The starting design was an 88-residue helical minibinder, modelled against a DUF4873 domain-containing protein from Streptomycetaceae.

Target sequence: MTSPVYRGPALLLADGLEIPVQAELTGNVPEVGLPGWTGMLESDDTRFSAGTVRFGRLRLPDGWEGGFAVMRRLLGVSTVWVRGNDVEVSPADWPRTTPAPPDAGRKRPATG

Starting design: SLKEKLRELLDELIDLYAEVADKIEKNKSDIKKARKLGVKFINKAYKLEGESSKLKKFIIKSIKKSKSAEAIKNYISYIVAYFANLAN

Predicted structure:
Amino acid sequence: MTSPVYRGPALLLADGLEIPVQAELTGNVPEVGLPGWTGMLESDDTRFSAGTVRFGRLRLPDGWEGGFAVMRRLLGVSTVWVRGNDVEVSPADWPRTTPAPPDAGRKRPATG
Amino acid sequence: SLKEKLRELLDELIDLYAEVADKIEKNKSDIKKARKLGVKFINKAYKLEGESSKLKKFIIKSIKKSKSAEAIKNYISYIVAYFANLAN
């Protein structure tokens, strides 16, 4: 059993601000433990790194959007730990972040 | 407005969460004390932010059964995220 993950760009929405961030998220699927998701958000934007954002919504590519609260800020690296729930949306619906595939060297025919 | 009031109370809750999570970690070898700290946080959160509910009772029972500080911190952080979702 593996938890859903998302690594990639996201948009932090808080108090009318829209702040691009880099996100590393881990979700829970129905199994042992609490439902929801956690992750790290990072940005050099001064509105973000100054520590004024305490909670908001996180929008991913393909429209996934979920509410979160900042649990801890990492001093000096402009990174926060966040936690969200799964009341409105599920981490299973996160867009796939495609890691660089292993170099298979094969060519695929056109779809059809 | 109600959402704006909830957002202001959420700021206070997040500050309380940070304080309580630190105390729970400092007491990680005393699980009974860590459980009491977690339960106190949940009760305070519901006095600040909202109504008593089945979720509150479930989380308190879960904290009382927890065997690690990490699990207790996860339960209290979940409640913060729940209220953040209501405020947004």

All structures and binding outcomes described here were computed, and none was measured.

The binder rested on the target mainly through helices 1 and 4. On helix 1, Arg7 and Leu10 lay against target Phe55, while Asp11, Ile14 and Asp15 surrounded target Arg54, both aspartates forming salt bridges. Helix 4 crossed the target's strands, placing Val80 on target Met71, Ala81 on target Arg83 and Gly84, and Ala84 on target Ala69. Binder Tyr75 and Tyr78 met Leu34 in a target loop.

## Round 1: Tyr75→Lys

Tyr75→Lys, in helix 4, ranked about level with the start, which remained the working design. Lysine leaned on target Leu34 as tyrosine had, its long aliphatic stem perhaps standing in for the ring.

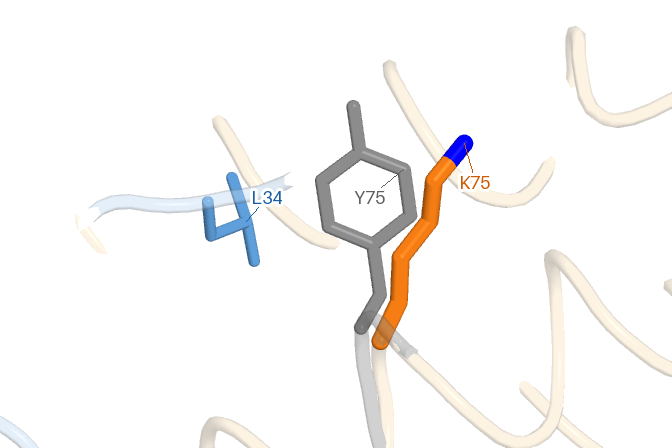
Tyr75→Lys beside target Leu34, with the old side chain gray, the new one orange and the target blue. In every panel, a dashed line is a polar contact in that particular model; the text goes by what most predictions agree on, which may be fewer bonds.

## Round 2: Ala81→Asn

The calculation disfavored Ala81→Asn, and it was dropped. Alanine had fitted against target Arg83 and Gly84, whereas the variant could not be placed reliably. Burying a polar amide there without suitable hydrogen-bond partners may have been costly.

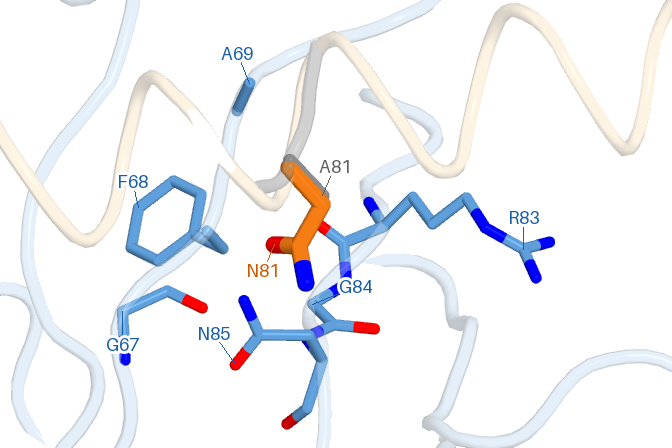
Ala81→Asn laid onto the earlier pose, near target Ala69, Arg83 and Gly84.

## Round 3: Asp11→Glu + Asn85→Gly

Asp11→Glu + Asn85→Gly ranked better and became the working design. Binder position 11 traded its salt bridge to target Arg54 for contact with target Phe55. In helix 4, glycine only grazed target Asn85, where asparagine had rested, and the backbone of binder Ala81 gained a hydrogen bond to that same target residue. Neither edit could be credited separately.

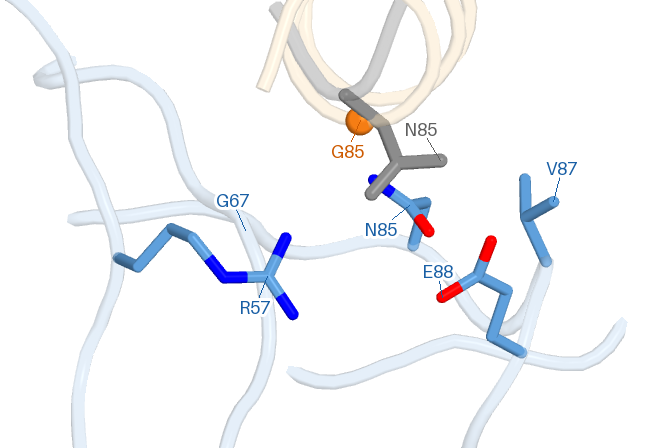
Binder Asn85→Gly with target Arg57, Gly67 and Asn85.

## Round 4: Tyr75→Leu + Ala84→Phe

Tyr75→Leu + Ala84→Phe, both in helix 4, ranked worse and was discarded. In the working design, Tyr75 touched target Val32 and Ala84 touched target Ala69; the variant had no dependable pose. A phenyl ring may have crowded the space between helix and strands, though losing tyrosine could also have mattered.

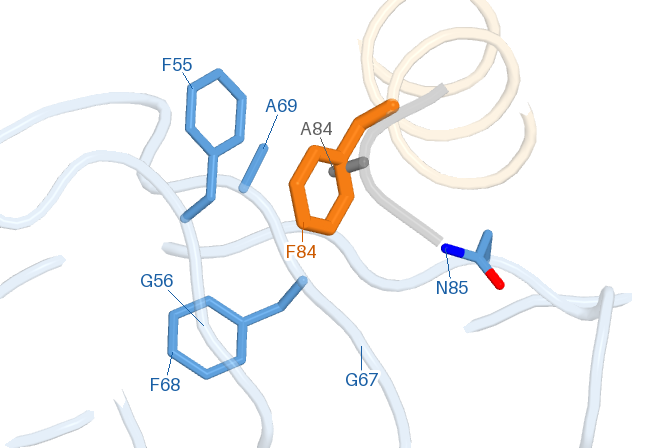
Ala84→Phe with target Phe55, Phe68 and Ala69.

## Round 5: Ala81→Val

Ala81→Val was strongly favored by the calculation and was carried forward. Valine kept alanine's contacts with target Arg83 and Gly84, and lay against target Asn85 in place of the backbone hydrogen bond. Its two extra methyl groups probably filled spare room without the polarity of asparagine. Elsewhere, binder Asn74 gained contact with target Gly33 and a hydrogen bond to the Leu34 backbone, while binder Glu11 moved from target Phe55 to Arg54.

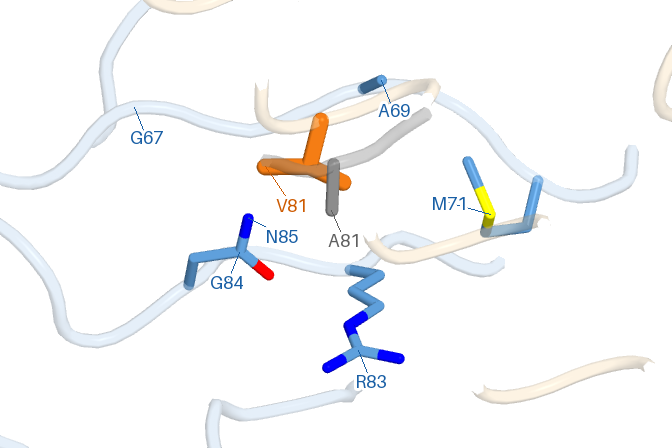
Ala81→Val with target Arg83, Gly84 and Asn85.

## Round 6: Ala84→Lys

With Ala84→Lys the design ranked far worse, so alanine stayed. Its methyl group now sat against target Phe55, and lysine left the binder's placement uncertain. This close, largely nonpolar site seemed unable to house a long, charged side chain.

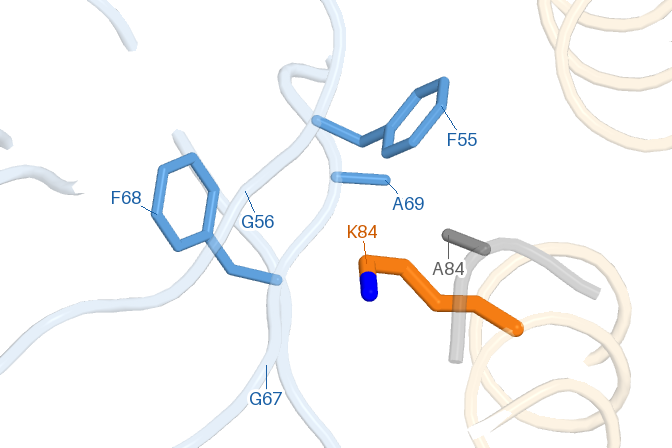
Ala84→Lys with target Phe55, Gly56 and Ala69.

## Round 7: Tyr75→Asn + Val81→Gln

The calculation strongly disfavored Tyr75→Asn + Val81→Gln, and neither edit was kept. The pose shifted: binder position 75 exchanged packing against target Gly33 and Leu34 for a hydrogen bond to the Leu34 backbone. Binder Gln81 left valine's site for target Gly67 and Phe68, bonding to the latter's backbone, and binder Asn74 and Ser77 lost hydrogen bonds to target Arg83. The new polar contacts apparently did not repay the lost fit.

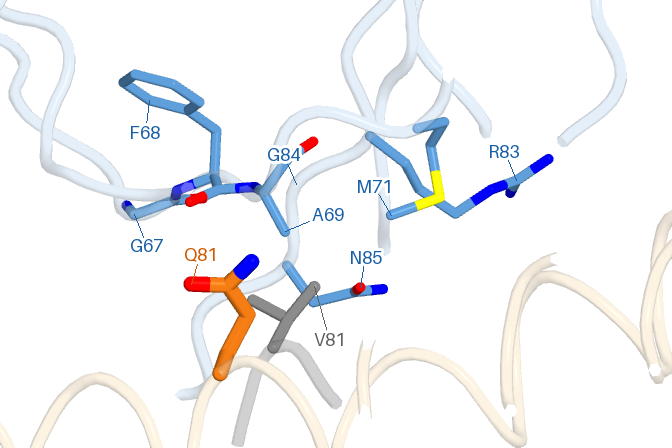
Val81→Gln with target Gly67, Phe68 and Arg83.

## Round 8: Asp15→His + Ala84→Thr

Asp15→His + Ala84→Thr ranked far worse and was set aside. Binder Asp15 had paired with target Arg54, and Ala84 had met target Phe55, but no trustworthy pose emerged for the variant. The lost negative charge, the bulkier threonine or both may have been responsible.

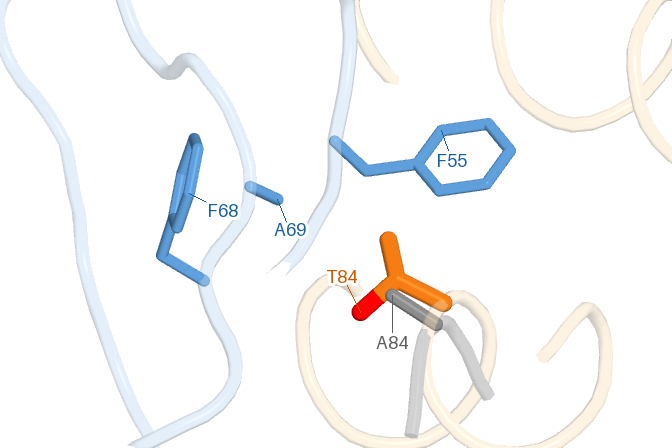
Ala84→Thr with target Phe55, Phe68 and Ala69.

## Round 9: Ile14→Tyr

Ile14→Tyr, in helix 1, was heavily disfavored and was not retained. Isoleucine had rested on target Arg54; tyrosine also reached target Phe55 and Val70, hydrogen-bonding to the Val70 backbone. Binder Arg7, however, lost contact with target Phe55. The large ring may have disturbed its neighbors, but the contacts did not clearly explain so large a decline.

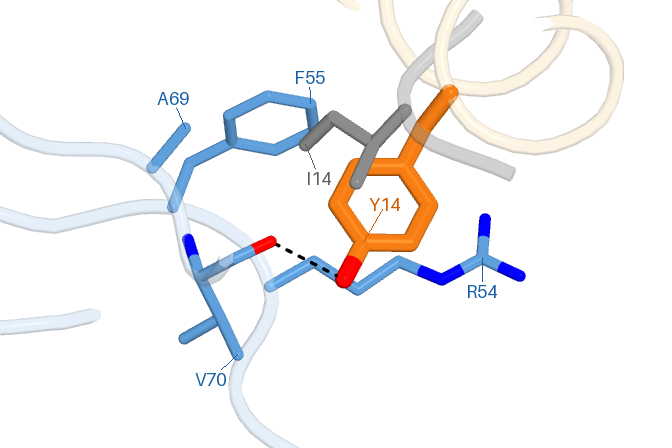
Ile14→Tyr with target Arg54, Phe55 and Val70.

## Round 10: Tyr82→Arg + Ala87→Gly

Tyr82→Arg + Ala87→Gly, in helix 4, ranked far worse, leaving the working design unchanged. Binder position 82 only brushed target Asn85 with either side chain. Glycine gave up alanine's contact with target Phe55, and binder Phe58 and Asn74 lost contacts with the target's Leu34 loop. Glycine may also have loosened the helix, although the two effects were not separated.

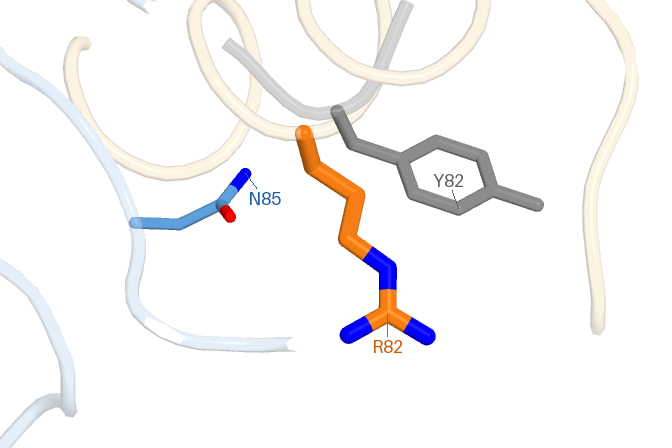
Tyr82→Arg beside target Asn85.

## Round 11: Leu10→Met + Tyr75→Leu

Leu10→Met + Tyr75→Leu was strongly disfavored by the calculation and was dropped. Methionine preserved the contact with target Phe55, while binder Leu75 kept target Leu34 but no longer reached Gly33. Binder Asn74 and Tyr78 also lost interactions with target Arg83, suggesting a less well seated helix 4. Either edit could have contributed.

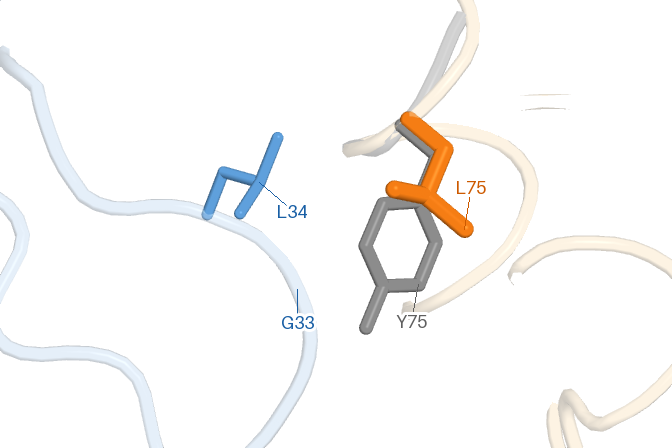
Tyr75→Leu with target Gly33 and Leu34.

## Round 12: Asp15→Glu

Binder Asp15→Glu left the ranking essentially unchanged, and aspartate was retained. Both acids formed the salt bridge with target Arg54, suggesting that charge mattered more here than length.

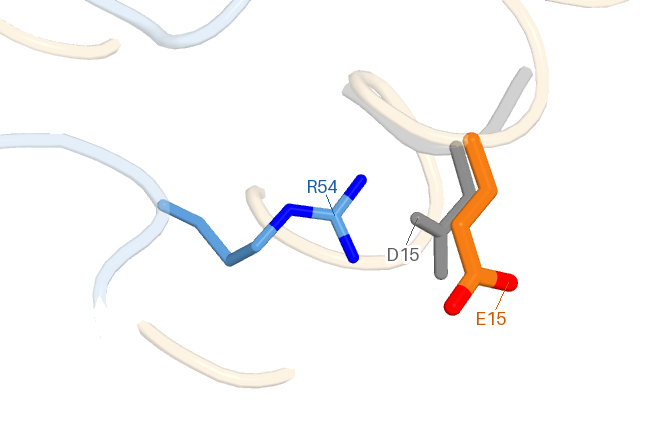
Binder Asp15→Glu beside target Arg54.

## Round 13: Tyr75→Asp

Tyr75→Asp ranked far worse and was discarded. Tyrosine had covered target Gly33 and Leu34, whereas the variant could not be positioned with confidence. Short, charged aspartate probably lacked the nonpolar surface that tyrosine, or lysine in round 1, offered this loop.

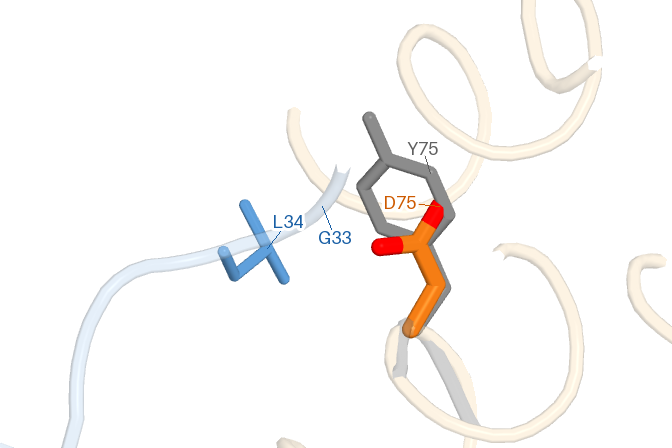
Tyr75→Asp with target Gly33 and Leu34.

## Round 14: Gly85→Asn

Gly85→Asn, restoring the binder's original residue, was favored by the calculation and entered the working design. Glycine had made no lasting target contact, and asparagine only skimmed target Gly67 and Phe68. Binder Tyr75 gained a hydrogen bond to the target Gly33 backbone, while binder Asn74 lost one to target Arg83. These contacts explained little; replacing flexible glycine may have steadied helix 4.

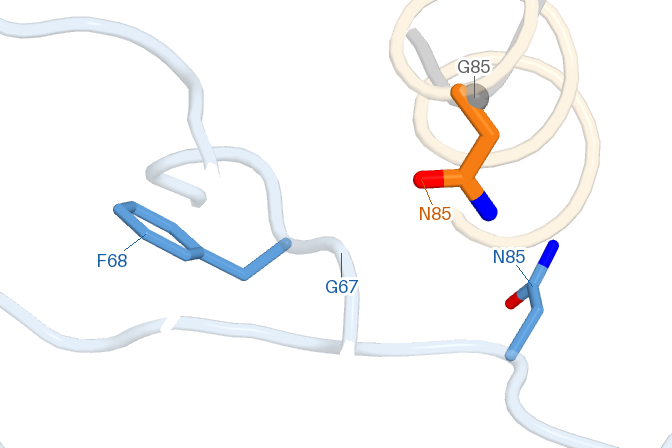
Binder Gly85→Asn with target Gly67, Phe68 and Asn85.

## Round 15: Arg7→Lys

The calculation was indifferent to Arg7→Lys in helix 1, so arginine stayed. Both side chains lay against target Phe55 and formed a salt bridge with target Asp15, so either long, positive residue appeared adequate.

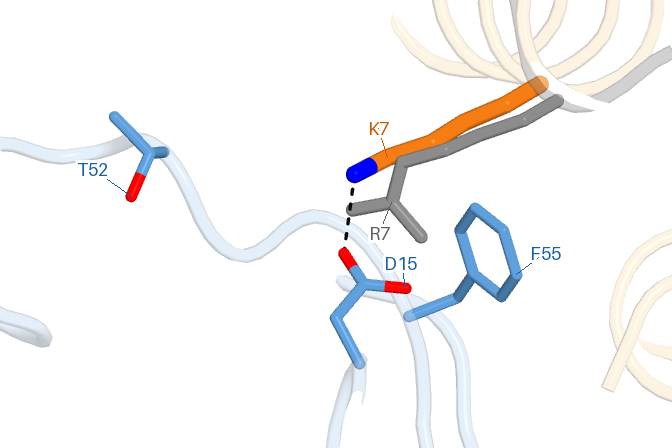
Arg7→Lys with target Asp15, Thr52 and Phe55.

## Round 16: Glu11→His + Val81→Ile

Glu11→His + Val81→Ile ranked far worse and was not kept. Histidine touched target Arg54 and Phe55 but lacked the salt bridge that Glu11 by then made with Arg54. Isoleucine added target Ala69 to valine's contacts, while binder Ala87 and Asn88 came away from target Phe55. Lost charge pairing and overfilling at binder position 81 were both plausible causes.

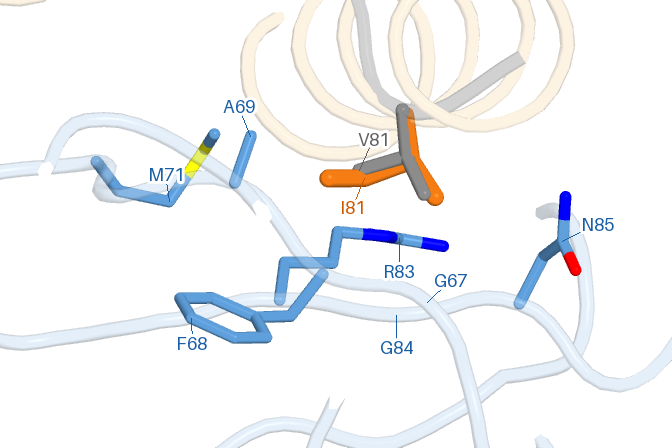
Val81→Ile with target Ala69, Arg83, Gly84 and Asn85.

## The resulting design

The best design was the one from round 14. It differed from the start by Asp11→Glu + Ala81→Val, ranked far better, and had a confidently predicted interface.

Final sequence: SLKEKLRELLEELIDLYAEVADKIEKNKSDIKKARKLGVKFINKAYKLEGESSKLKKFIIKSIKKSKSAEAIKNYISYIVVYFANLAN

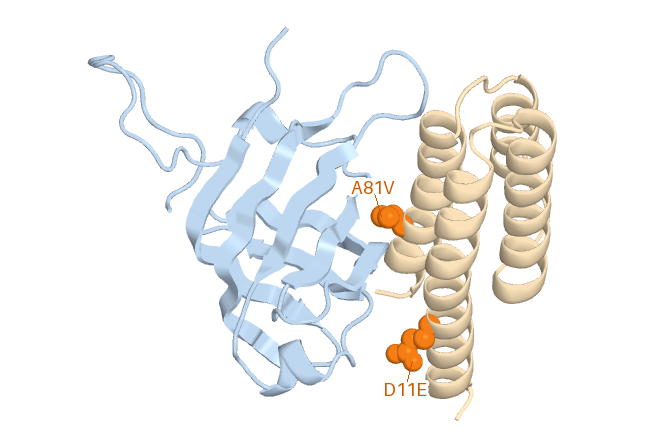
The final complex, with the target pale blue, the binder pale orange and side chains that differ from the start as orange spheres.

On binder helix 4, the predictions favored a compact nonpolar side chain at position 81, against target Arg83, Gly84 and Asn85. Valine there gave the clearest single gain. They also favored small Ala84 against target Phe55, a residue with ample nonpolar surface at binder position 75 against the target's Leu34 loop, and asparagine over glycine at binder position 85.

On helix 1, the favored design held acids at positions 11 and 15 beside target Arg54, a long positive residue at position 7 beside target Asp15, and aliphatic Leu10 and Ile14 on target Phe55. Binder Tyr17 and Val80 on target Met71, and binder Asn74, Ser77 and Tyr78 around target Leu34 and Arg83, also carried the modelled interface but were never varied.

The predictions argued against Asn81, Lys84, Asp75 and Tyr14 in the binder, each tested alone. Gln or Ile at position 81, Phe or Thr at 84, His at 11 or 15, and Gly at 87 were disfavored only in paired edits, so that evidence was weaker. Additional contacts or hydrogen bonds did not by themselves improve predicted binding.